The target is an AA1-like domain-containing protein from Dothideomycetes.

Target sequence: MHYLTFTALLLPALSFASPLTARQNPACTPTSYDITDYVYTETTDTANPDADSAHINFSFSSHFVVGAPVVDPAQGSVSCDANSSDGSGGSVPNENECSSGRRNFYFALRGPQERADFQLIHSWQCEGHEWMSSTPHRVDPLNCSDSTEGTVTTRTCTGGPDTFAPQNVRQICSTPTCP

Starting binder sequence: NLDVELSEAQERFIAAAAQWARIYKAKDPGEPLDDIIEFVFGANKLRLKNPPPFSLEEKKAAKAKIKAKVQ

All structures and outcomes here are computed, so any statement about binding is a prediction that no experiment has checked.

What happens if the binder takes Asn44Val, in its second helix? Predicted affinity decreases sharply, and the starting design remains the baseline. Asn44 has no consistent contact with the target, yet with valine there the binder cannot be placed reliably. The contacts do not explain this.

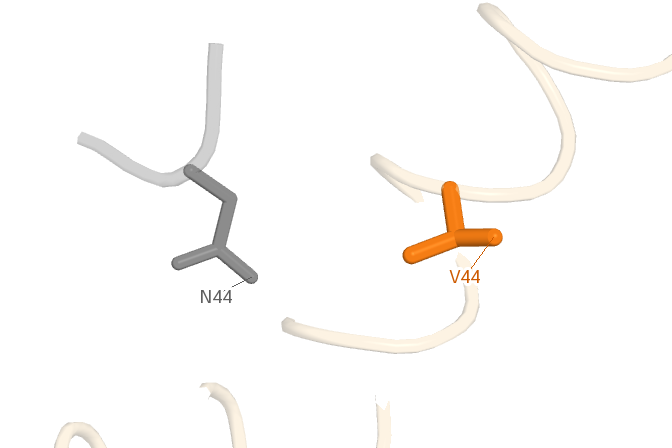
Asn44Val laid onto the baseline's pose, with the old side chain gray and the new one orange; target residues, blue in these close-ups, are too distant to appear. These views use one predicted model apiece and draw its polar contacts as dashes; some don't hold up in repeat predictions, and the text doesn't count them.

What about Ile36Met, Leu46Tyr and Phe54Asn together? This candidate is expected to reduce affinity greatly and is dropped. In the baseline, Ile36 only grazes the target's Arg170, and loop residue Phe54 hydrogen-bonds through its backbone to the target's Asn94. Leu46, in the second helix, rests against the target's Arg103, Tyr106, Ile121 and Met132. The candidate has no dependable binding position. Tyrosine may be too bulky and rigid for the leucine's site, but any of the swaps could be responsible.

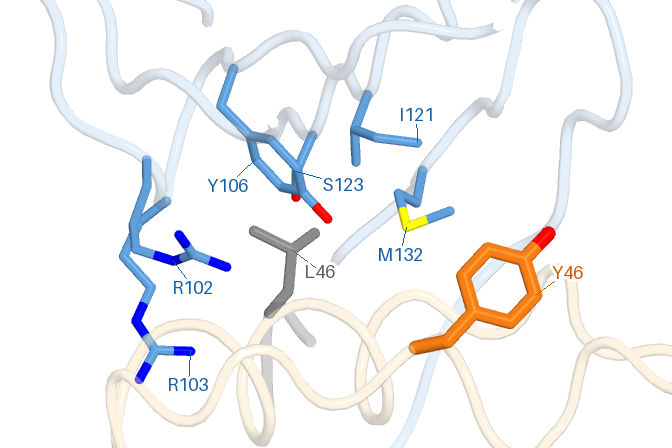
Leu46Tyr laid onto the baseline's pose, with the target's Arg103, Tyr106, Ile121 and Met132.

Does Arg47Lys, in the second helix, make a difference? Predicted affinity is far lower, so arginine stays. Arg47 hydrogen-bonds to the backbone of the target's Cys173, whereas the lysine version yields no trustworthy complex. Since the positive charge is preserved, arginine's reach or its broad hydrogen-bonding tip probably matters.

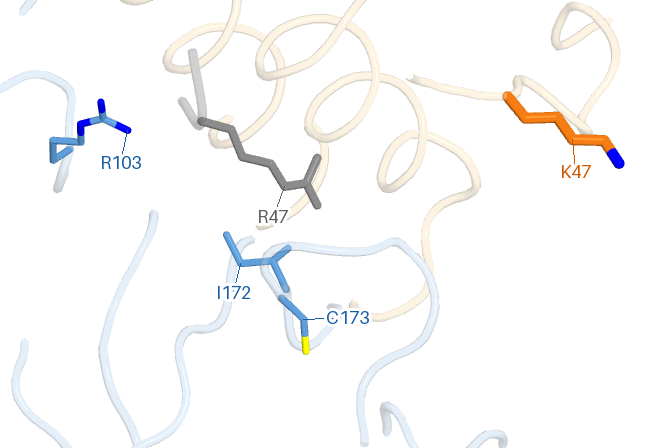
Arg47Lys laid onto the baseline's pose, near the target's Arg103, Ile172 and Cys173.

And Arg47Asp? Again predicted affinity decreases steeply, and the swap is discarded. The binder's placement becomes uncertain. Aspartate is short, negative and unable to donate a hydrogen bond, so it is unlikely to reproduce arginine's link to the target's Cys173.

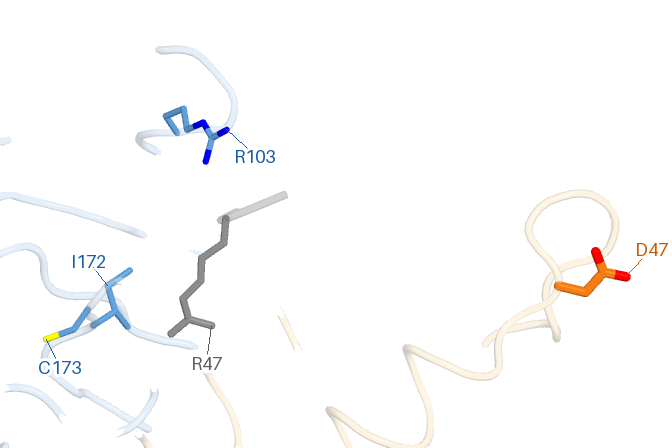
Arg47Asp laid onto the baseline's pose, beside the target's Arg103, Ile172 and Cys173.

How does Arg47His fare alongside Ile36Glu? The pair is expected to reduce affinity severely, and the baseline stands. No convincing arrangement emerges to replace Arg47's hydrogen bond or Ile36's faint touch on the target's Arg170. Histidine's shorter reach would fit the earlier results at position 47, although putting a charge in place of a hydrophobic helix residue may also contribute.

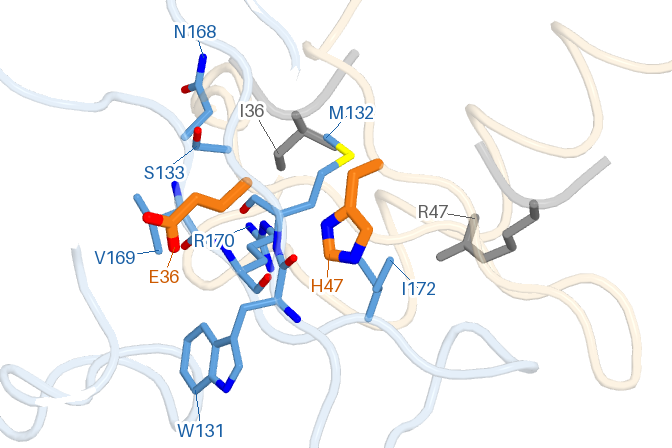
Arg47His and Ile36Glu laid onto the baseline's pose, with the target's Met132, Asn168, Arg170 and Ile172.

What does Glu38Gln do in the same helix? Predicted affinity is much lower, and glutamate is retained. Glu38 merely brushes the target's Gln119, Ser134 and Asn168, but the glutamine candidate cannot be positioned with confidence. Because the shape hardly changes, the negative charge may matter, though these light contacts do not show why.

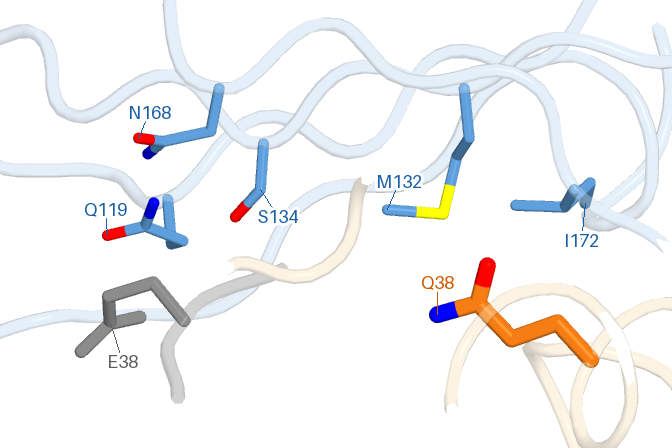
Glu38Gln laid onto the baseline's pose, near the target's Gln119, Ser134 and Asn168.

Suppose the first helix takes Lys27Gln and the third takes Leu56Gln? Predicted affinity increases, and this candidate becomes the baseline. Lys27 hardly reaches the target's Thr177, while Gln27 hydrogen-bonds to it. Leu56 lies against the target's Arg110 and Gly111; Gln56 instead meets the target's Asn94 and Leu109 and hydrogen-bonds to the Gly111 backbone. Elsewhere, the binder's Glu38 settles against the target's Gln119, and its Asp28 loses a salt bridge to the target's Arg170. Neutral amides plausibly suit the polar groups on these target loops, but neither swap can claim the gain alone.

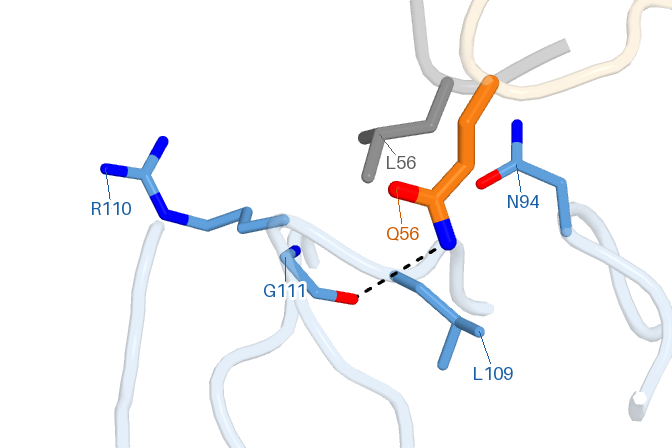
Leu56Gln with the target's Asn94, Leu109, Arg110 and Gly111.

What follows from Pro53Ala, Phe54Ile and Gln56Lys? Predicted affinity decreases greatly, and none is kept. In the baseline, Pro53 skims the target's Glu95, while Phe54 and Gln56 hydrogen-bond to its Asn94 and Gly111. The candidate gives no reliable complex. Losing proline could loosen the binder's loop, and lysine might be unwelcome near the target's Arg110, but the causes cannot be separated.

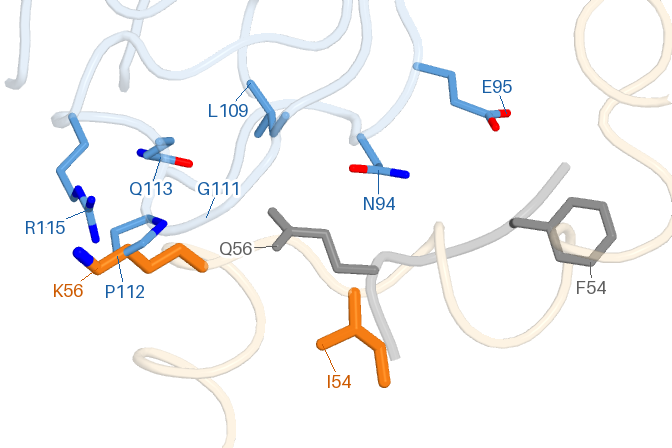
Gln56Lys and Phe54Ile laid onto the baseline's pose, with the target's Asn94, Glu95, Leu109 and Gly111.

How do Tyr24Ile and Gln56His compare with the baseline? They are expected to reduce affinity substantially, so both are set aside. Tyr24, in the first helix, touches the target's Arg170 and Pro176, but isoleucine keeps only Arg170. His56 loses glutamine's hydrogen bond and makes just glancing contact with that target loop. The binder's Asp28 regains its salt bridge, while Glu38 and Phe39 come away from the target's Gln119 and Asn168, respectively. Thinner contact at both ends of the interface probably accounts for the loss.

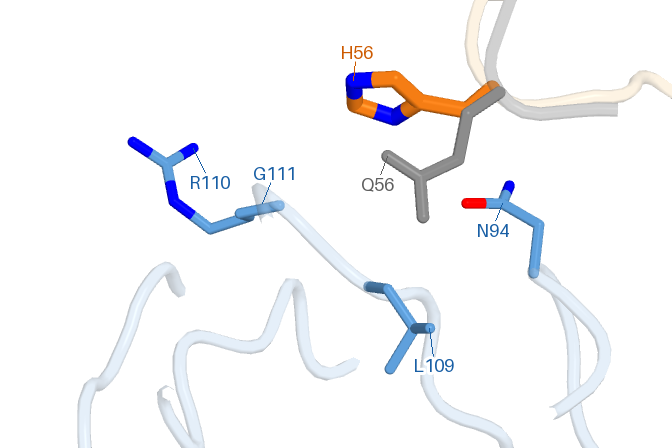
Gln56His beside the target's Asn94, Leu109, Arg110 and Gly111.

What comes of Trp20Gln, in the first helix? Predicted affinity is higher, and the swap joins the baseline. Tryptophan covers the target's Ser174, Thr175 and Pro176, whereas glutamine scarcely touches its Cys173. However, the binder's Tyr24 now leaves the target's Pro176 to lie against Cys173 and hydrogen-bond to its backbone, and the binder's Glu31 rests on the target's Arg170. Leu46 gives up a backbone hydrogen bond to the target's Arg103. Removing the large ring may let the target's tail fit better against the helix, so a residue with plenty of contact can still be worth replacing.

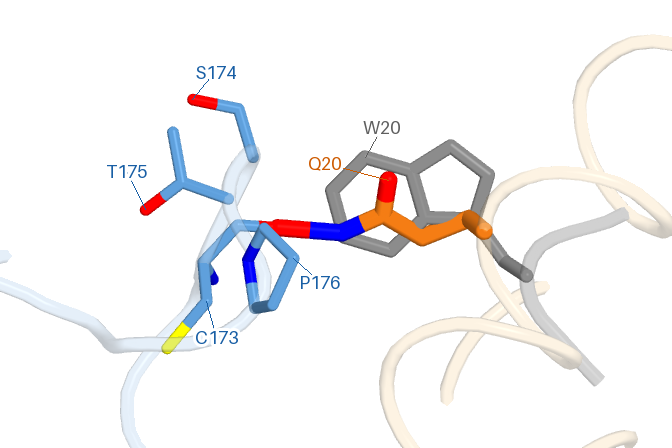
Trp20Gln with the target's Cys173, Ser174, Thr175 and Pro176.

Now what about Asn44Val with Gln56Leu and Lys59Gln? Predicted affinity is essentially unchanged, so the baseline holds. Val44 just grazes the target's Pro176, and Leu56 touches its Gly111 without the hydrogen bond. In the third helix, Lys59 only brushes the target's Gln119, while Gln59 hydrogen-bonds to the target's Asn94 and the Leu109 backbone. The binder's Gln20 gains contact with the target's Thr177 and Cys178, but Tyr24 and Glu31 lose their recently acquired contacts. Gains and losses seem to cancel. Notice that Asn44Val, so costly at the outset, is tolerated in this setting.

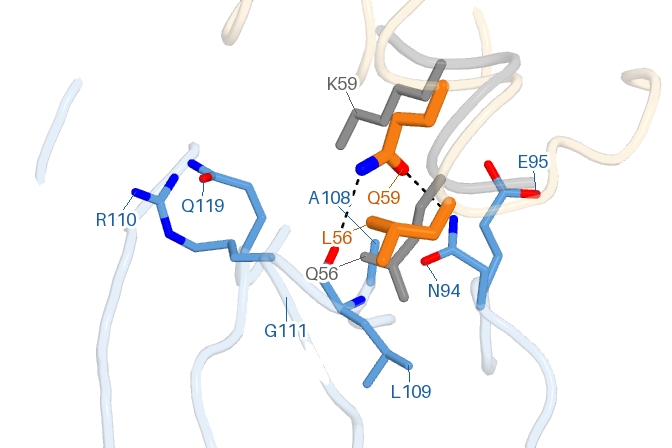
Gln56Leu and Lys59Gln near the target's Asn94, Leu109, Gly111 and Gln119.

Does Ile23Val, in the first helix, matter? Predicted affinity stays about the same, and the swap is not adopted. Isoleucine lightly touches the target's Thr175 and Pro176, and valine sits against Pro176. Either branched hydrophobic side chain appears adequate here.

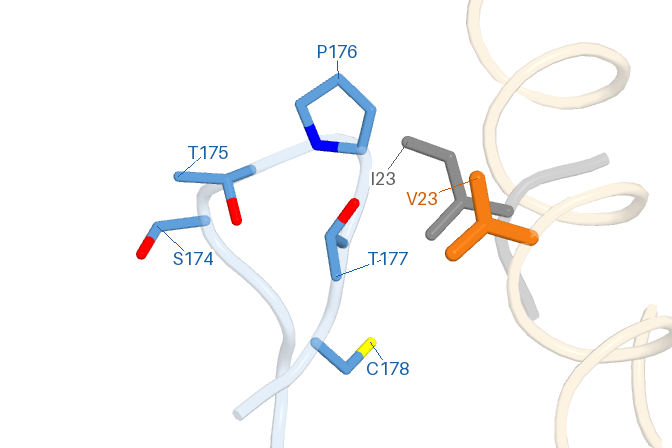
Ile23Val alongside the target's stretch from Ser174 to Cys178.

What if Glu31Ala, Glu38Asp and Gln56Leu are combined? They are expected to leave affinity much as it is, and are not carried forward. Alanine removes the salt bridge from the binder's loop to the target's Arg170. Asp38 loosens the contact with the target's Gln119 but keeps the negative charge, which may be why it is tolerated where glutamine was not. Leu56 trades a hydrogen bond for contact with the target's Arg110 and Gly111, while the binder's Lys59 gains a bond to the target's Leu109 backbone, perhaps compensating.

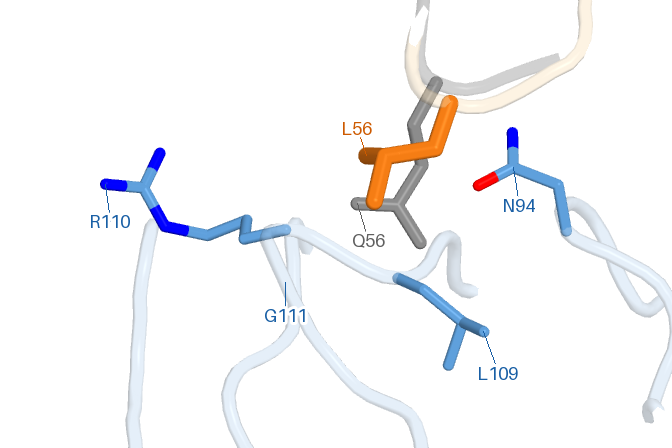
Gln56Leu with the target's Asn94, Leu109, Arg110 and Gly111.

And if Glu31Ala and Gln56Leu come with Ile23Val? Predicted affinity again holds level, as does the baseline. Val23 only skims the target's Cys178, Ala31 cannot form the salt bridge, and Leu56 again lies on the target's Arg110 and Gly111. The binder's Arg47 also loses a backbone hydrogen bond to the target's Arg103. Neither Glu31's salt bridge nor Gln56's hydrogen bond looks essential.

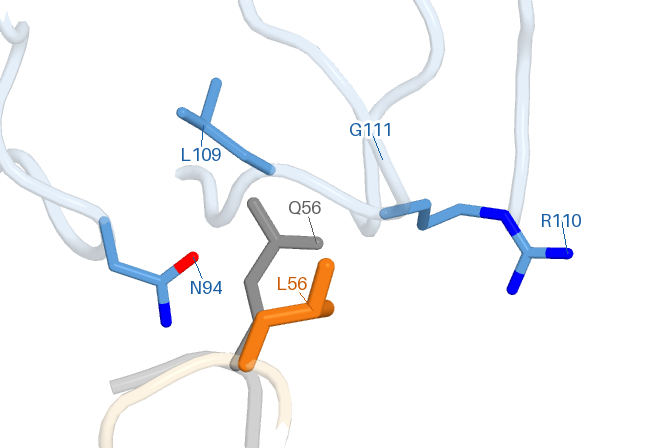
Gln56Leu next to the target's Asn94 and its Leu109 to Gly111 segment.

What do Asn44Val, Leu46Met and Lys59Gln do together? This candidate is expected to enhance affinity and becomes the baseline. Val44, like the asparagine, has no lasting target contact. Leu46 at this stage touches the target's Arg103, Ser123 and Met132; methionine keeps these, adds Tyr106, Ile121 and His122, and shifts its backbone hydrogen bond from the target's Arg102 to Arg103. Gln59 exchanges a faint touch on the target's Gln119 for a hydrogen bond to Asn94. The binder's Gln56 also meets that asparagine, and Phe54 gains a backbone bond to the target's Glu95. Flexible methionine plausibly fills its site better, but the earlier candidate with Val44 and Gln59 also differed at position 56, so methionine's share is not isolated.

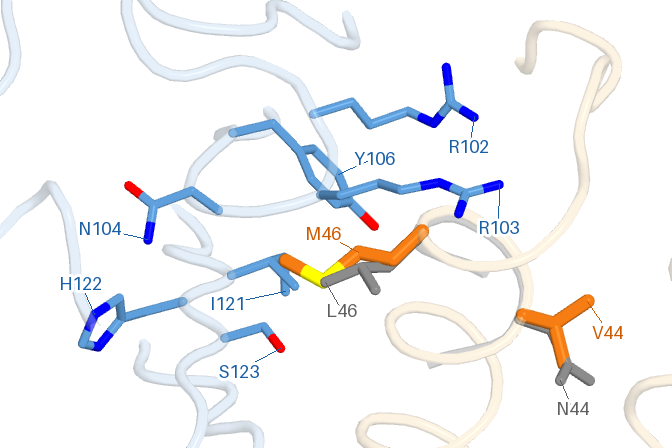
Leu46Met and Asn44Val, with the target's Arg103, Tyr106, Ile121, His122 and Ser123.

That candidate is the best overall, with a confidently modelled interface and far higher predicted affinity than the start. It carries Trp20Gln, Lys27Gln, Asn44Val, Leu46Met, Leu56Gln and Lys59Gln.

Final binder sequence: NLDVELSEAQERFIAAAAQQARIYKAQDPGEPLDDIIEFVFGAVKMRLKNPPPFSQEEQKAAKAKIKAKVQ

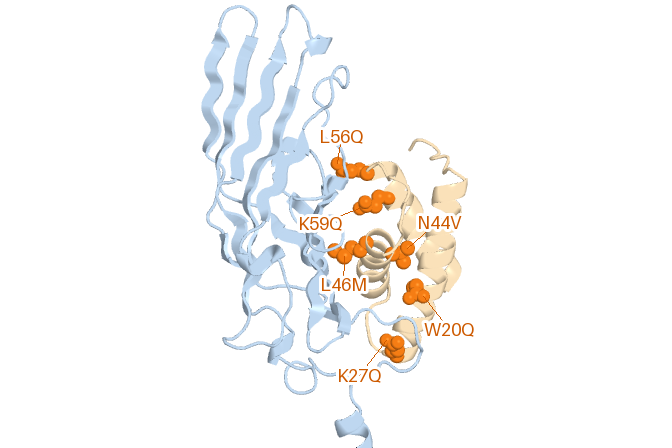
The final complex, with the target pale blue, the binder pale orange and side chains that differ from the start as orange spheres.

So what does this target want? The predictions favor a hydrophobic center on the binder's second helix, with Phe39, Ala43 and a flexible Met46 covering the target's Met132 and nearby strand residues. Around it they favor arginine at 47, which ends up in a salt bridge with the target's Glu130, and an acidic residue at 38. The binder's Lys45, never varied, pairs with the target's Glu95.

At the edges, the predictions favor neutral hydrogen-bonding side chains: Tyr24 and Gln27 toward the target's tail, and Gln56 and Gln59 near its Asn94, although leucine also serves at 56. Position 20 does better with glutamine than with bulky tryptophan, while 23 and 31 allow some latitude. The predictions argue against replacing Arg47, even with lysine, or neutralizing Glu38. Tyrosine at 46, isoleucine at 24, lysine or histidine at 56, and changes to Pro53 or Phe54 also call for caution, though each was seen only alongside other swaps.